# Fitting a minibinder to a Variovorax DUF4880 domain-containing protein

A surface that mixes oily and charged side chains poses a chemical problem: a binder gains by covering the hydrophobic groups, but pays for any polar group it strips of water and leaves without a partner. The largely helical site on this DUF4880 domain-containing protein from Variovorax was such a surface. All structures and outcomes here were computed, and none was measured.

Target sequence: MKRDEPVMRTLVPEECIRTAASLFACVHASPSLQNAEQLAQWLGKDPCHLRALDIALAEWGLAQSGHPVGNVPGA

Starting minibinder, 70 residues: SYEREIRRLLRELERLQREAGASPELIDQMRDLMRTLAAESPNAIDYMRFFIRIFRDILREMEREAAAAQ

Predicted starting complex, target first:
Amino acid sequence: MKRDEPVMRTLVPEECIRTAASLFACVHASPSLQNAEQLAQWLGKDPCHLRALDIALAEWGLAQSGHPVGNVPGA
Amino acid sequence: SYEREIRRLLRELERLQREAGASPELIDQMRDLMRTLAAESPNAIDYMRFFIRIFRDILREMEREAAAAQ
Repeated sequence: MKRDEPVMRTLVPEECIRTAASLFACVHASPSLQNAEQLAQWLGKDPCHLRALDIALAEWGLAQSGHPVGNVPGA
Repeated sequence: SYEREIRRLLRELERLQREAGASPELIDQMRDLMRTLAAESPNAIDYMRFFIRIFRDILREMEREAAAAQ
């Protein structure tokens, strides 16, 4: 079996992608210390969660303008 | 210039977190997270700008409430 498989991002569970999107949307819609802390703590639990957020936001950013995360609050 | 922008954004994020009343644990966790993003993600600057915006919005609400109480 080859070890030349594409990037580890193909192993990100879809549930993690959904969770990342939900936590991000919650912080975006309702800015608070509690929501910011929940997102930060979740992201820090597993390196896979950072990749999950990148995937979720790339899909969201492509639907908006083609710019990553930075476009969402300043639309 | 990339590393300078990262450092500048990290300082601003930390300053805003303190003003917003973030715990030392949150500030440390956020710093470590952003440094990991800078090493592993091309979107690190965008994430930093997002969180800076979030904490600015929190502070803006706190300032409005304080001004209304005066």

At the start, the binder's second helix lay along target Glu37, Ala40, Gln41, Leu43 and Leu50. Its third helix covered target Phe24, Val27, Pro31 and Leu33, while binder Ser41, Asn43 and Tyr47 hydrogen-bonded to target Asp54. Every mutation below was in the binder, and each design was built from, and compared with, the best design so far.

## 1. Positions 47 and 54

Tyrosine 47 to arginine, with isoleucine 54 to leucine, was predicted to impair binding greatly. In the third helix, Tyr47 had hydrogen-bonded to target Asp54 and rested against target Leu53 and Leu57, while Ile54 had covered target Val27 and Pro31. The variant could not be placed reliably, and neither mutation could be blamed alone.

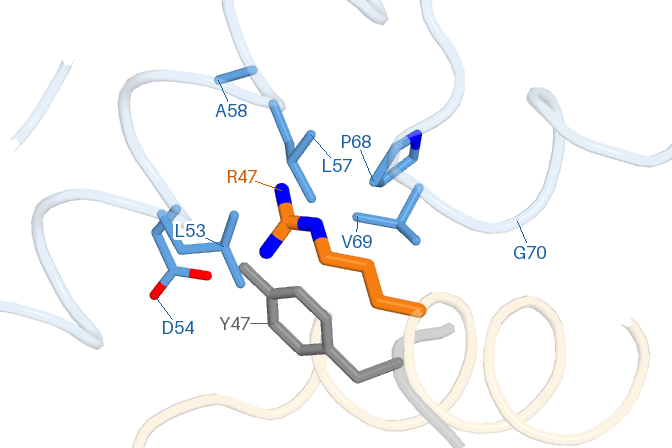
Tyrosine 47 to arginine, overlaid on the earlier pose near target Leu53, Asp54 and Leu57, with the old side chain gray, the new one orange and target residues blue. Here and below, any dashes link polar atoms that lie close in one sampled model; a bond that most other predictions lack is treated as absent in the text.

## 2. Positions 29, 47 and 58

Glutamine 29 to leucine, tyrosine 47 to arginine and isoleucine 58 to valine gave a poorer predicted binder. Arg47 formed a salt bridge with target Asp54, but the binder shifted. Position 29, in the second helix, moved from target Gln41 to Ala36 and Glu37, and the shorter Val58 lost target Leu33. The new charge pair apparently did not offset the rearranged packing.

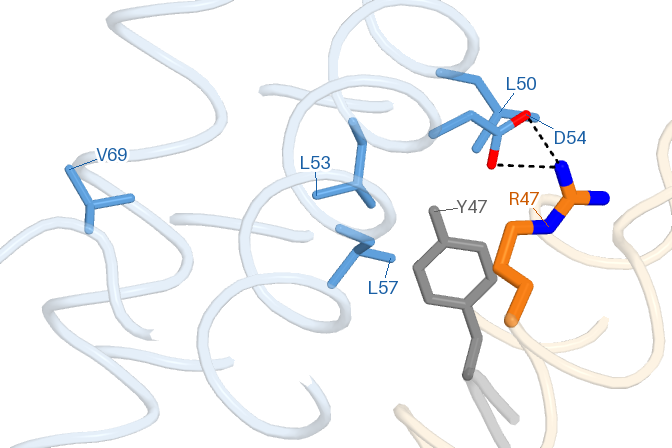
Tyrosine 47 to arginine beside target Leu50 and Asp54.

## 3. Positions 30, 36 and 47

With methionine 30 to valine, threonine 36 to glutamine and tyrosine 47 to arginine, predicted binding was much weaker. Met30 had grazed target Ala40, and Thr36 had met target Leu50. No dependable complex emerged, though losing the tyrosine ring and introducing valine, a poor helix former, may both have contributed.

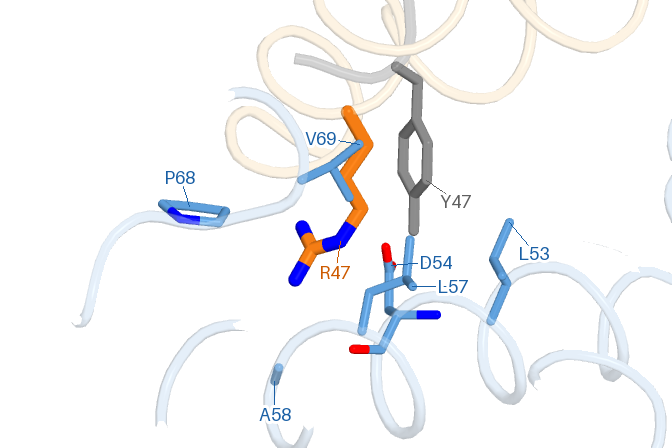
Tyrosine 47 to arginine, superimposed on the earlier pose near target Asp54 and Leu57.

## 4. Positions 29, 51 and 58

The modelled interface deteriorated sharply with glutamine 29 to leucine, phenylalanine 51 to leucine and isoleucine 58 to methionine. Phe51 had contacted target Leu39, and Ile58 had covered target Pro31, Ser32 and Leu33. Both replacements stayed hydrophobic, hinting that shape mattered, but the binder's placement was uncertain.

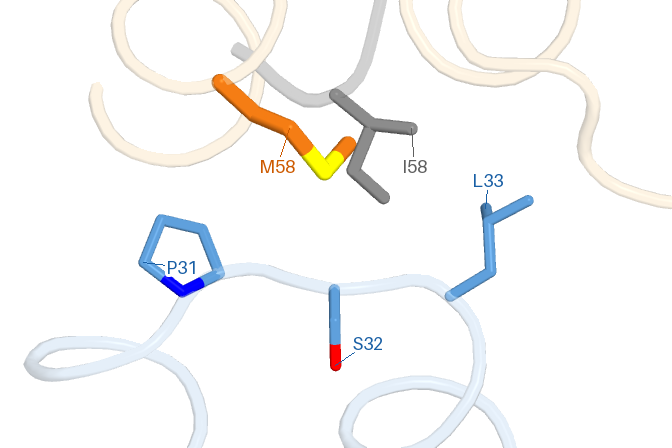
Isoleucine 58 to methionine beside target Pro31, Ser32 and Leu33.

## 5. Positions 29 and 43

Glutamine 29 to tryptophan and asparagine 43 to glycine made the modelled interaction far weaker. Gln29 had lain against target Gln41, and the loop residue Asn43 had hydrogen-bonded to target Asp54. A bulky ring or a looser loop could have been responsible; no trustworthy structure distinguished them.

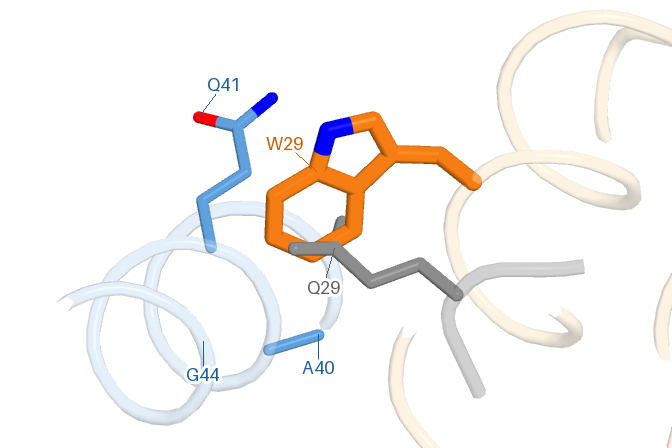
Glutamine 29 to tryptophan near target Ala40, Gln41 and Gly44.

## 6. Positions 48 and 54

Methionine 48 to isoleucine and isoleucine 54 to leucine were predicted to improve binding. Leu54 kept target Val27 and Pro31 and added target Ala36, perhaps because leucine branches farther from the backbone. Nearby, binder Phe50 exchanged target His28 for Leu39. Position 48 made no lasting target contact with either side chain, although it could have acted through the binder's fold. Both mutations were carried forward.

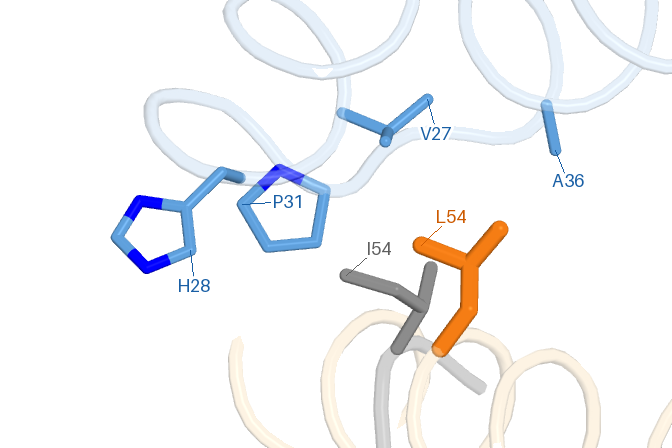
Isoleucine 54 to leucine among target Val27, Pro31 and Ala36.

## 7. Positions 29, 33 and 50

Glutamine 29 to leucine, leucine 33 to glutamine and phenylalanine 50 to isoleucine produced a much poorer predicted binder. Binder Leu33 had covered target Ala40 and Leu43, and Phe50 had spanned target Phe24, Val27 and Leu39. Trimming hydrophobic surface at both places may have been too costly in this setting, but the geometry remained unresolved.

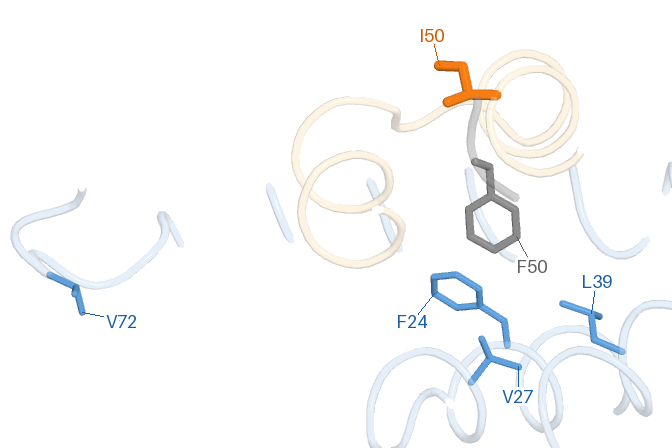
Phenylalanine 50 to isoleucine near target Phe24, Val27 and Leu39.

## 8. Positions 29, 47 and 58

Glutamine 29 to leucine, tyrosine 47 to arginine and isoleucine 58 to valine, now applied to design 6, weakened predicted binding severely. The trio removed the ring lying against target Leu53 and Asp54 and shortened the side chain over target Pro31, Ser32 and Leu33. Unlike design 2, it yielded no credible arrangement in which to look for a salt bridge.

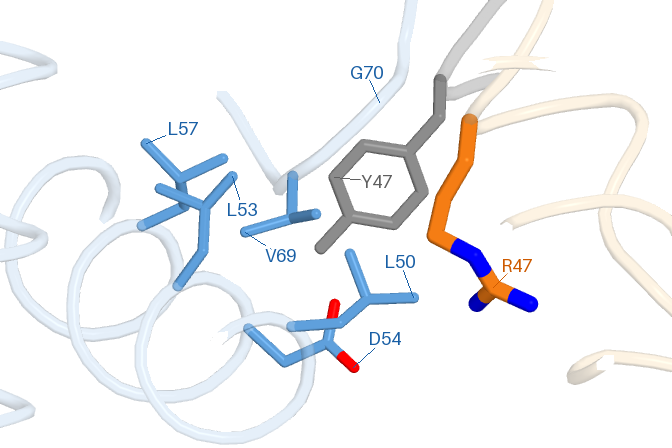
Tyrosine 47 to arginine, overlaid on the earlier pose near target Leu53 and Asp54.

## 9. Positions 23 and 37

Serine 23 to arginine and leucine 37 to glutamate were predicted to impair binding heavily. Ser23, in a loop, had no regular target partner, whereas Leu37 had rested on target Leu50. A carboxylate would plausibly suit that oily neighbor poorly, though the model was too uncertain to show it.

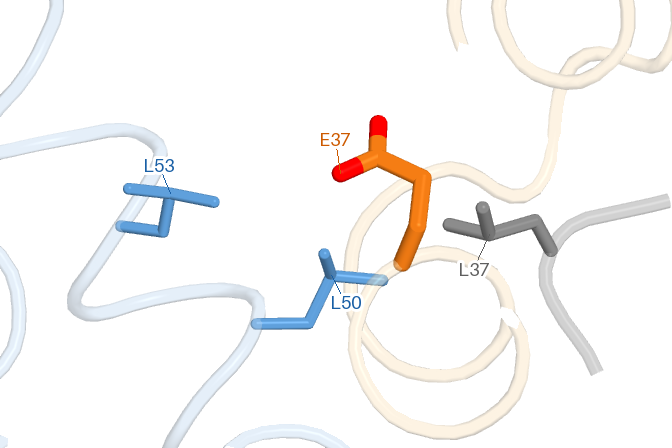
Leucine 37 to glutamate, placed on the earlier pose beside target Leu50 and Leu53.

## 10. Positions 29 and 36

Glutamine 29 to leucine and threonine 36 to glutamine left predicted binding essentially unchanged. Leu29 touched target Ala40 as well as Gln41, and Gln36 reached target Leu50, but binder Phe50 lost target Leu39. Gains and losses may have cancelled. Design 6 remained the best design so far.

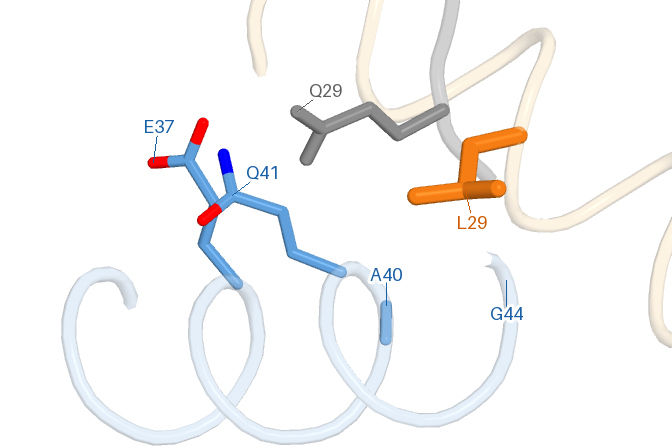
Glutamine 29 to leucine beside target Ala40 and Gln41.

## 11. Positions 49, 50 and 61

After arginine 49 to alanine, phenylalanine 50 to tyrosine and glutamate 61 to leucine, the modelled interface deteriorated greatly. Of these third-helix residues, only Phe50 had made substantial contact, with target Phe24, Val27 and Leu39. Burying a hydroxyl there might have been costly, but no reliable structure tested that idea.

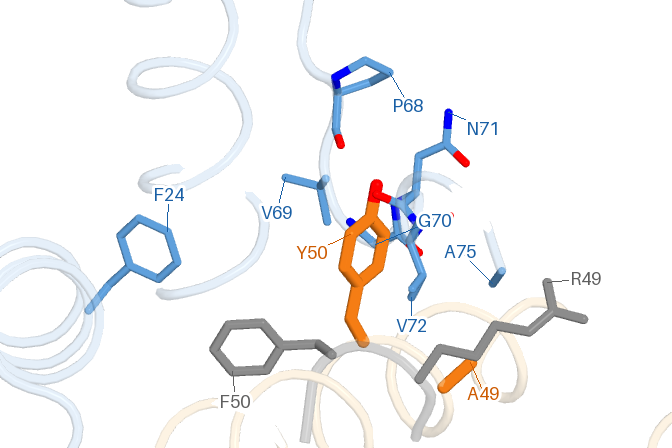
Phenylalanine 50 to tyrosine and arginine 49 to alanine, overlaid on the earlier pose near target Phe24, Val69 and Val72.

## 12. Positions 33, 49 and 50

Leucine 33 to tryptophan, arginine 49 to valine and phenylalanine 50 to glutamine made predicted binding far weaker. A large ring replaced the leucine against target Ala40 and Leu43, and an amide replaced the ring against target Phe24. With the binder's position unsettled, crowding and lost hydrophobic contact were only possible explanations.

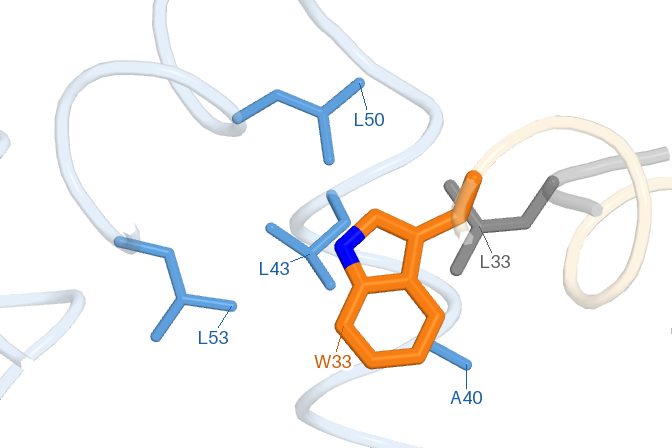
Leucine 33 to tryptophan among target Ala40, Leu43 and Leu50.

## 13. Positions 22, 29 and 61

Alanine 22 to glycine, glutamine 29 to glutamate and glutamate 61 to arginine gave a far poorer predicted binder. Ala22 and Glu61 had only brushed target Leu33 and Pro31, respectively, while Gln29 had met target Gln41. These modest contacts did not explain so large a loss, and new ones could not be assigned.

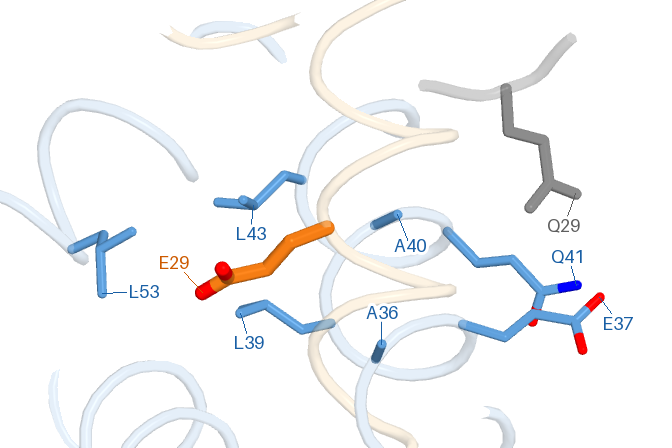
Glutamine 29 to glutamate, superimposed on the earlier pose near target Glu37, Ala40 and Gln41.

## 14. Positions 29, 50 and 62

With glutamine 29 to leucine, phenylalanine 50 to isoleucine and methionine 62 to glutamate, the modelled interaction got stronger. Leu29 covered target Ala40 and Gln41, and Glu62 grazed target Leu33. Ile50 retained only target Phe24, but its neighbors rearranged: binder Phe51 reached target Leu53, and Leu54 traded target Pro31 and Ala36 for Phe24.

The smaller side chain may have let the third helix settle differently, although no mutation was isolated. All three were carried forward.

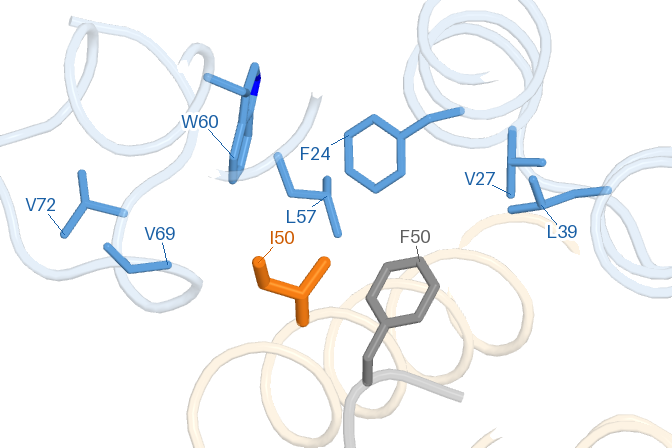
Phenylalanine 50 to isoleucine among target Phe24, Val27, Leu57 and Trp60.

## 15. Positions 33, 47 and 51

Leucine 33 to glutamine, tyrosine 47 to arginine and phenylalanine 51 to methionine made a better predicted binder. Arg47 formed a salt bridge with target Asp54, hydrogen-bonded to its backbone and lay along target Leu57 and Ala58. Gln33 kept only target Leu43, while Met51 gave up target Leu39 and Leu53 and just brushed Leu57.

Arginine's charged tip and hydrocarbon stem suited an acid flanked by nonpolar residues. Since earlier designs containing it had fared worse, its value probably depended on the surrounding side chains. All three mutations were kept.

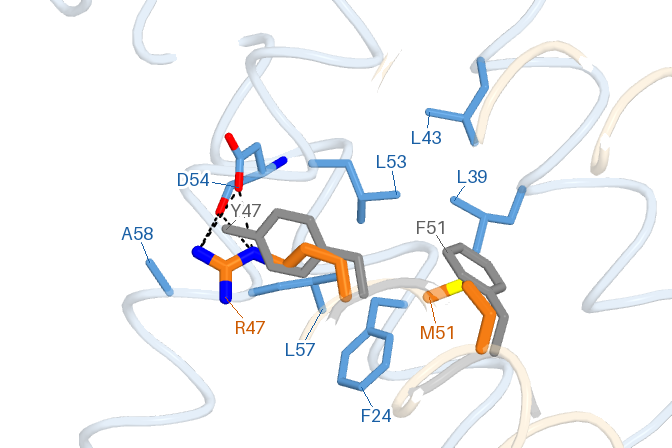
Tyrosine 47 to arginine and phenylalanine 51 to methionine near target Leu39, Asp54, Leu57 and Ala58.

## 16. Positions 33, 37 and 55

Glutamine 33 to methionine, leucine 37 to glutamate and phenylalanine 55 to leucine weakened the modelled interaction drastically. Gln33 had touched target Leu43, Phe55 target Ala36, and Leu37 target Leu50 and Asp54. No clear binding mode remained. As in design 9, Glu37 was a suspect, since it could both spoil packing and repel the target's aspartate.

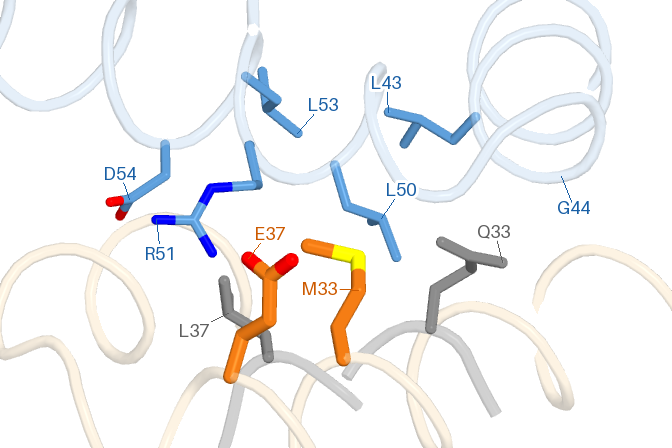
Glutamine 33 to methionine and leucine 37 to glutamate near target Leu43, Leu50 and Asp54.

## 17. Positions 21, 30 and 53

Glycine 21 to phenylalanine, methionine 30 to leucine and arginine 53 to methionine were predicted to impair binding greatly. The original residues had merely skimmed target Leu33, Ala40 and Trp60, respectively, so contacts offered no explanation, and the new complex was ill defined. Replacing a loop glycine might have strained the binder itself.

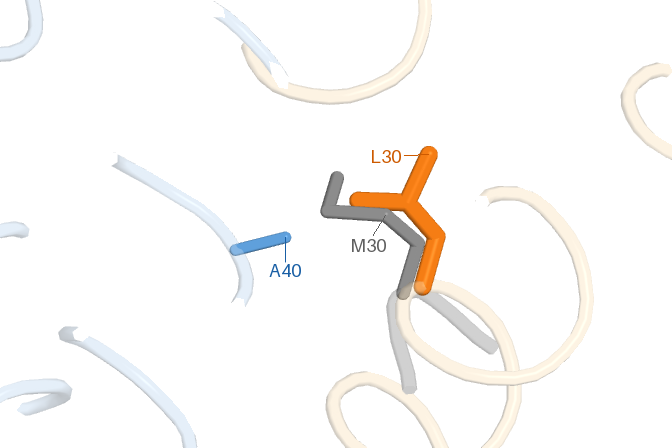
Methionine 30 to leucine beside target Ala40.

## 18. Positions 20, 33 and 47

With alanine 20 to leucine, glutamine 33 to leucine and arginine 47 to glutamate, predicted binding was much weaker. Leu20, in the first helix, found no steady partner, and binder Leu33 regained target Ala40. Glu47 put a negative charge beside target Asp54, and the binder shifted. Exchanging a salt bridge for repulsion was the likeliest cause.

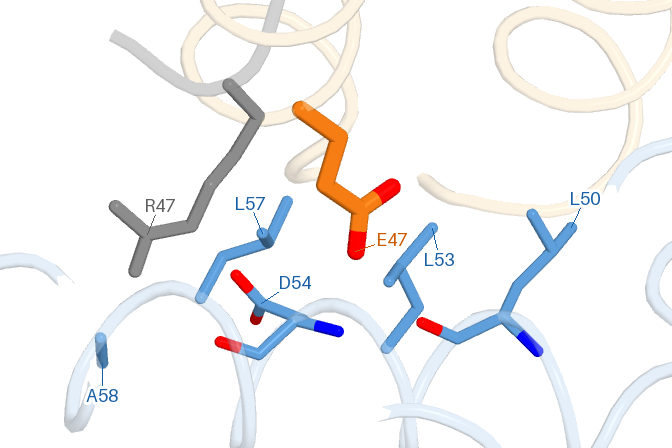
Arginine 47 to glutamate beside target Asp54 and Leu57.

## 19. Positions 21, 33 and 54

Glycine 21 to tryptophan, glutamine 33 to isoleucine and leucine 54 to tyrosine made the modelled interface deteriorate badly. Leu54 had nestled against target Phe24, Val27 and His28, where tyrosine may have been too large. The loop glycine was also replaced again, and no convincing structure separated the effects.

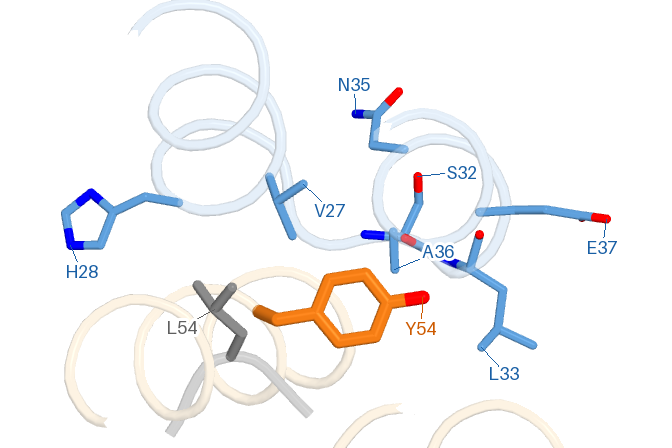
Leucine 54 to tyrosine, overlaid on the earlier pose near target Val27, His28 and Ala36.

## What this target wants from a binder

Design 15 was the best overall, a far better predicted binder than the start, with a confidently modelled interface. It combined the mutations of designs 6, 14 and 15: Leu29, Gln33, Arg47, Ile48, Ile50, Met51, Leu54 and Glu62.

Final sequence: SYEREIRRLLRELERLQREAGASPELIDLMRDQMRTLAAESPNAIDRIRIMIRLFRDILREEEREAAAAQ

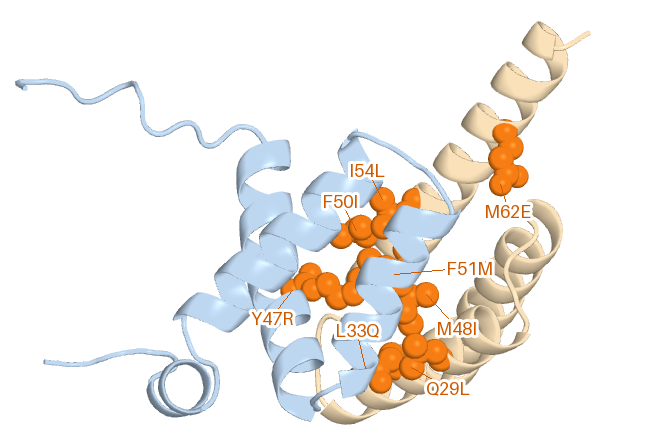
The final complex, with the target pale blue, the binder pale orange and side chains that differ from the start as orange spheres.

The predictions favored medium-sized aliphatic side chains along the binder's third helix: Ile50 against target Phe24, Leu57 and Trp60, Leu54 against target Phe24, Val27 and His28, and Ile58 over target Pro31 to Leu33. On the second helix, they favored leucines at 29 and 37, covering target Ala40 and Leu50. The polar anchor was target Asp54, met by a hydrogen bond from binder Ser41 and, given suitable neighbors, a positive charge at binder position 47.

They disfavored designs with glutamate at binder position 37 or 47, polar groups at 50, or large aromatic rings at 21, 29, 33 or 54, although each of these came with other mutations. Context mattered as well: all three mutations of design 7, a much poorer predicted binder, ended up in the final sequence.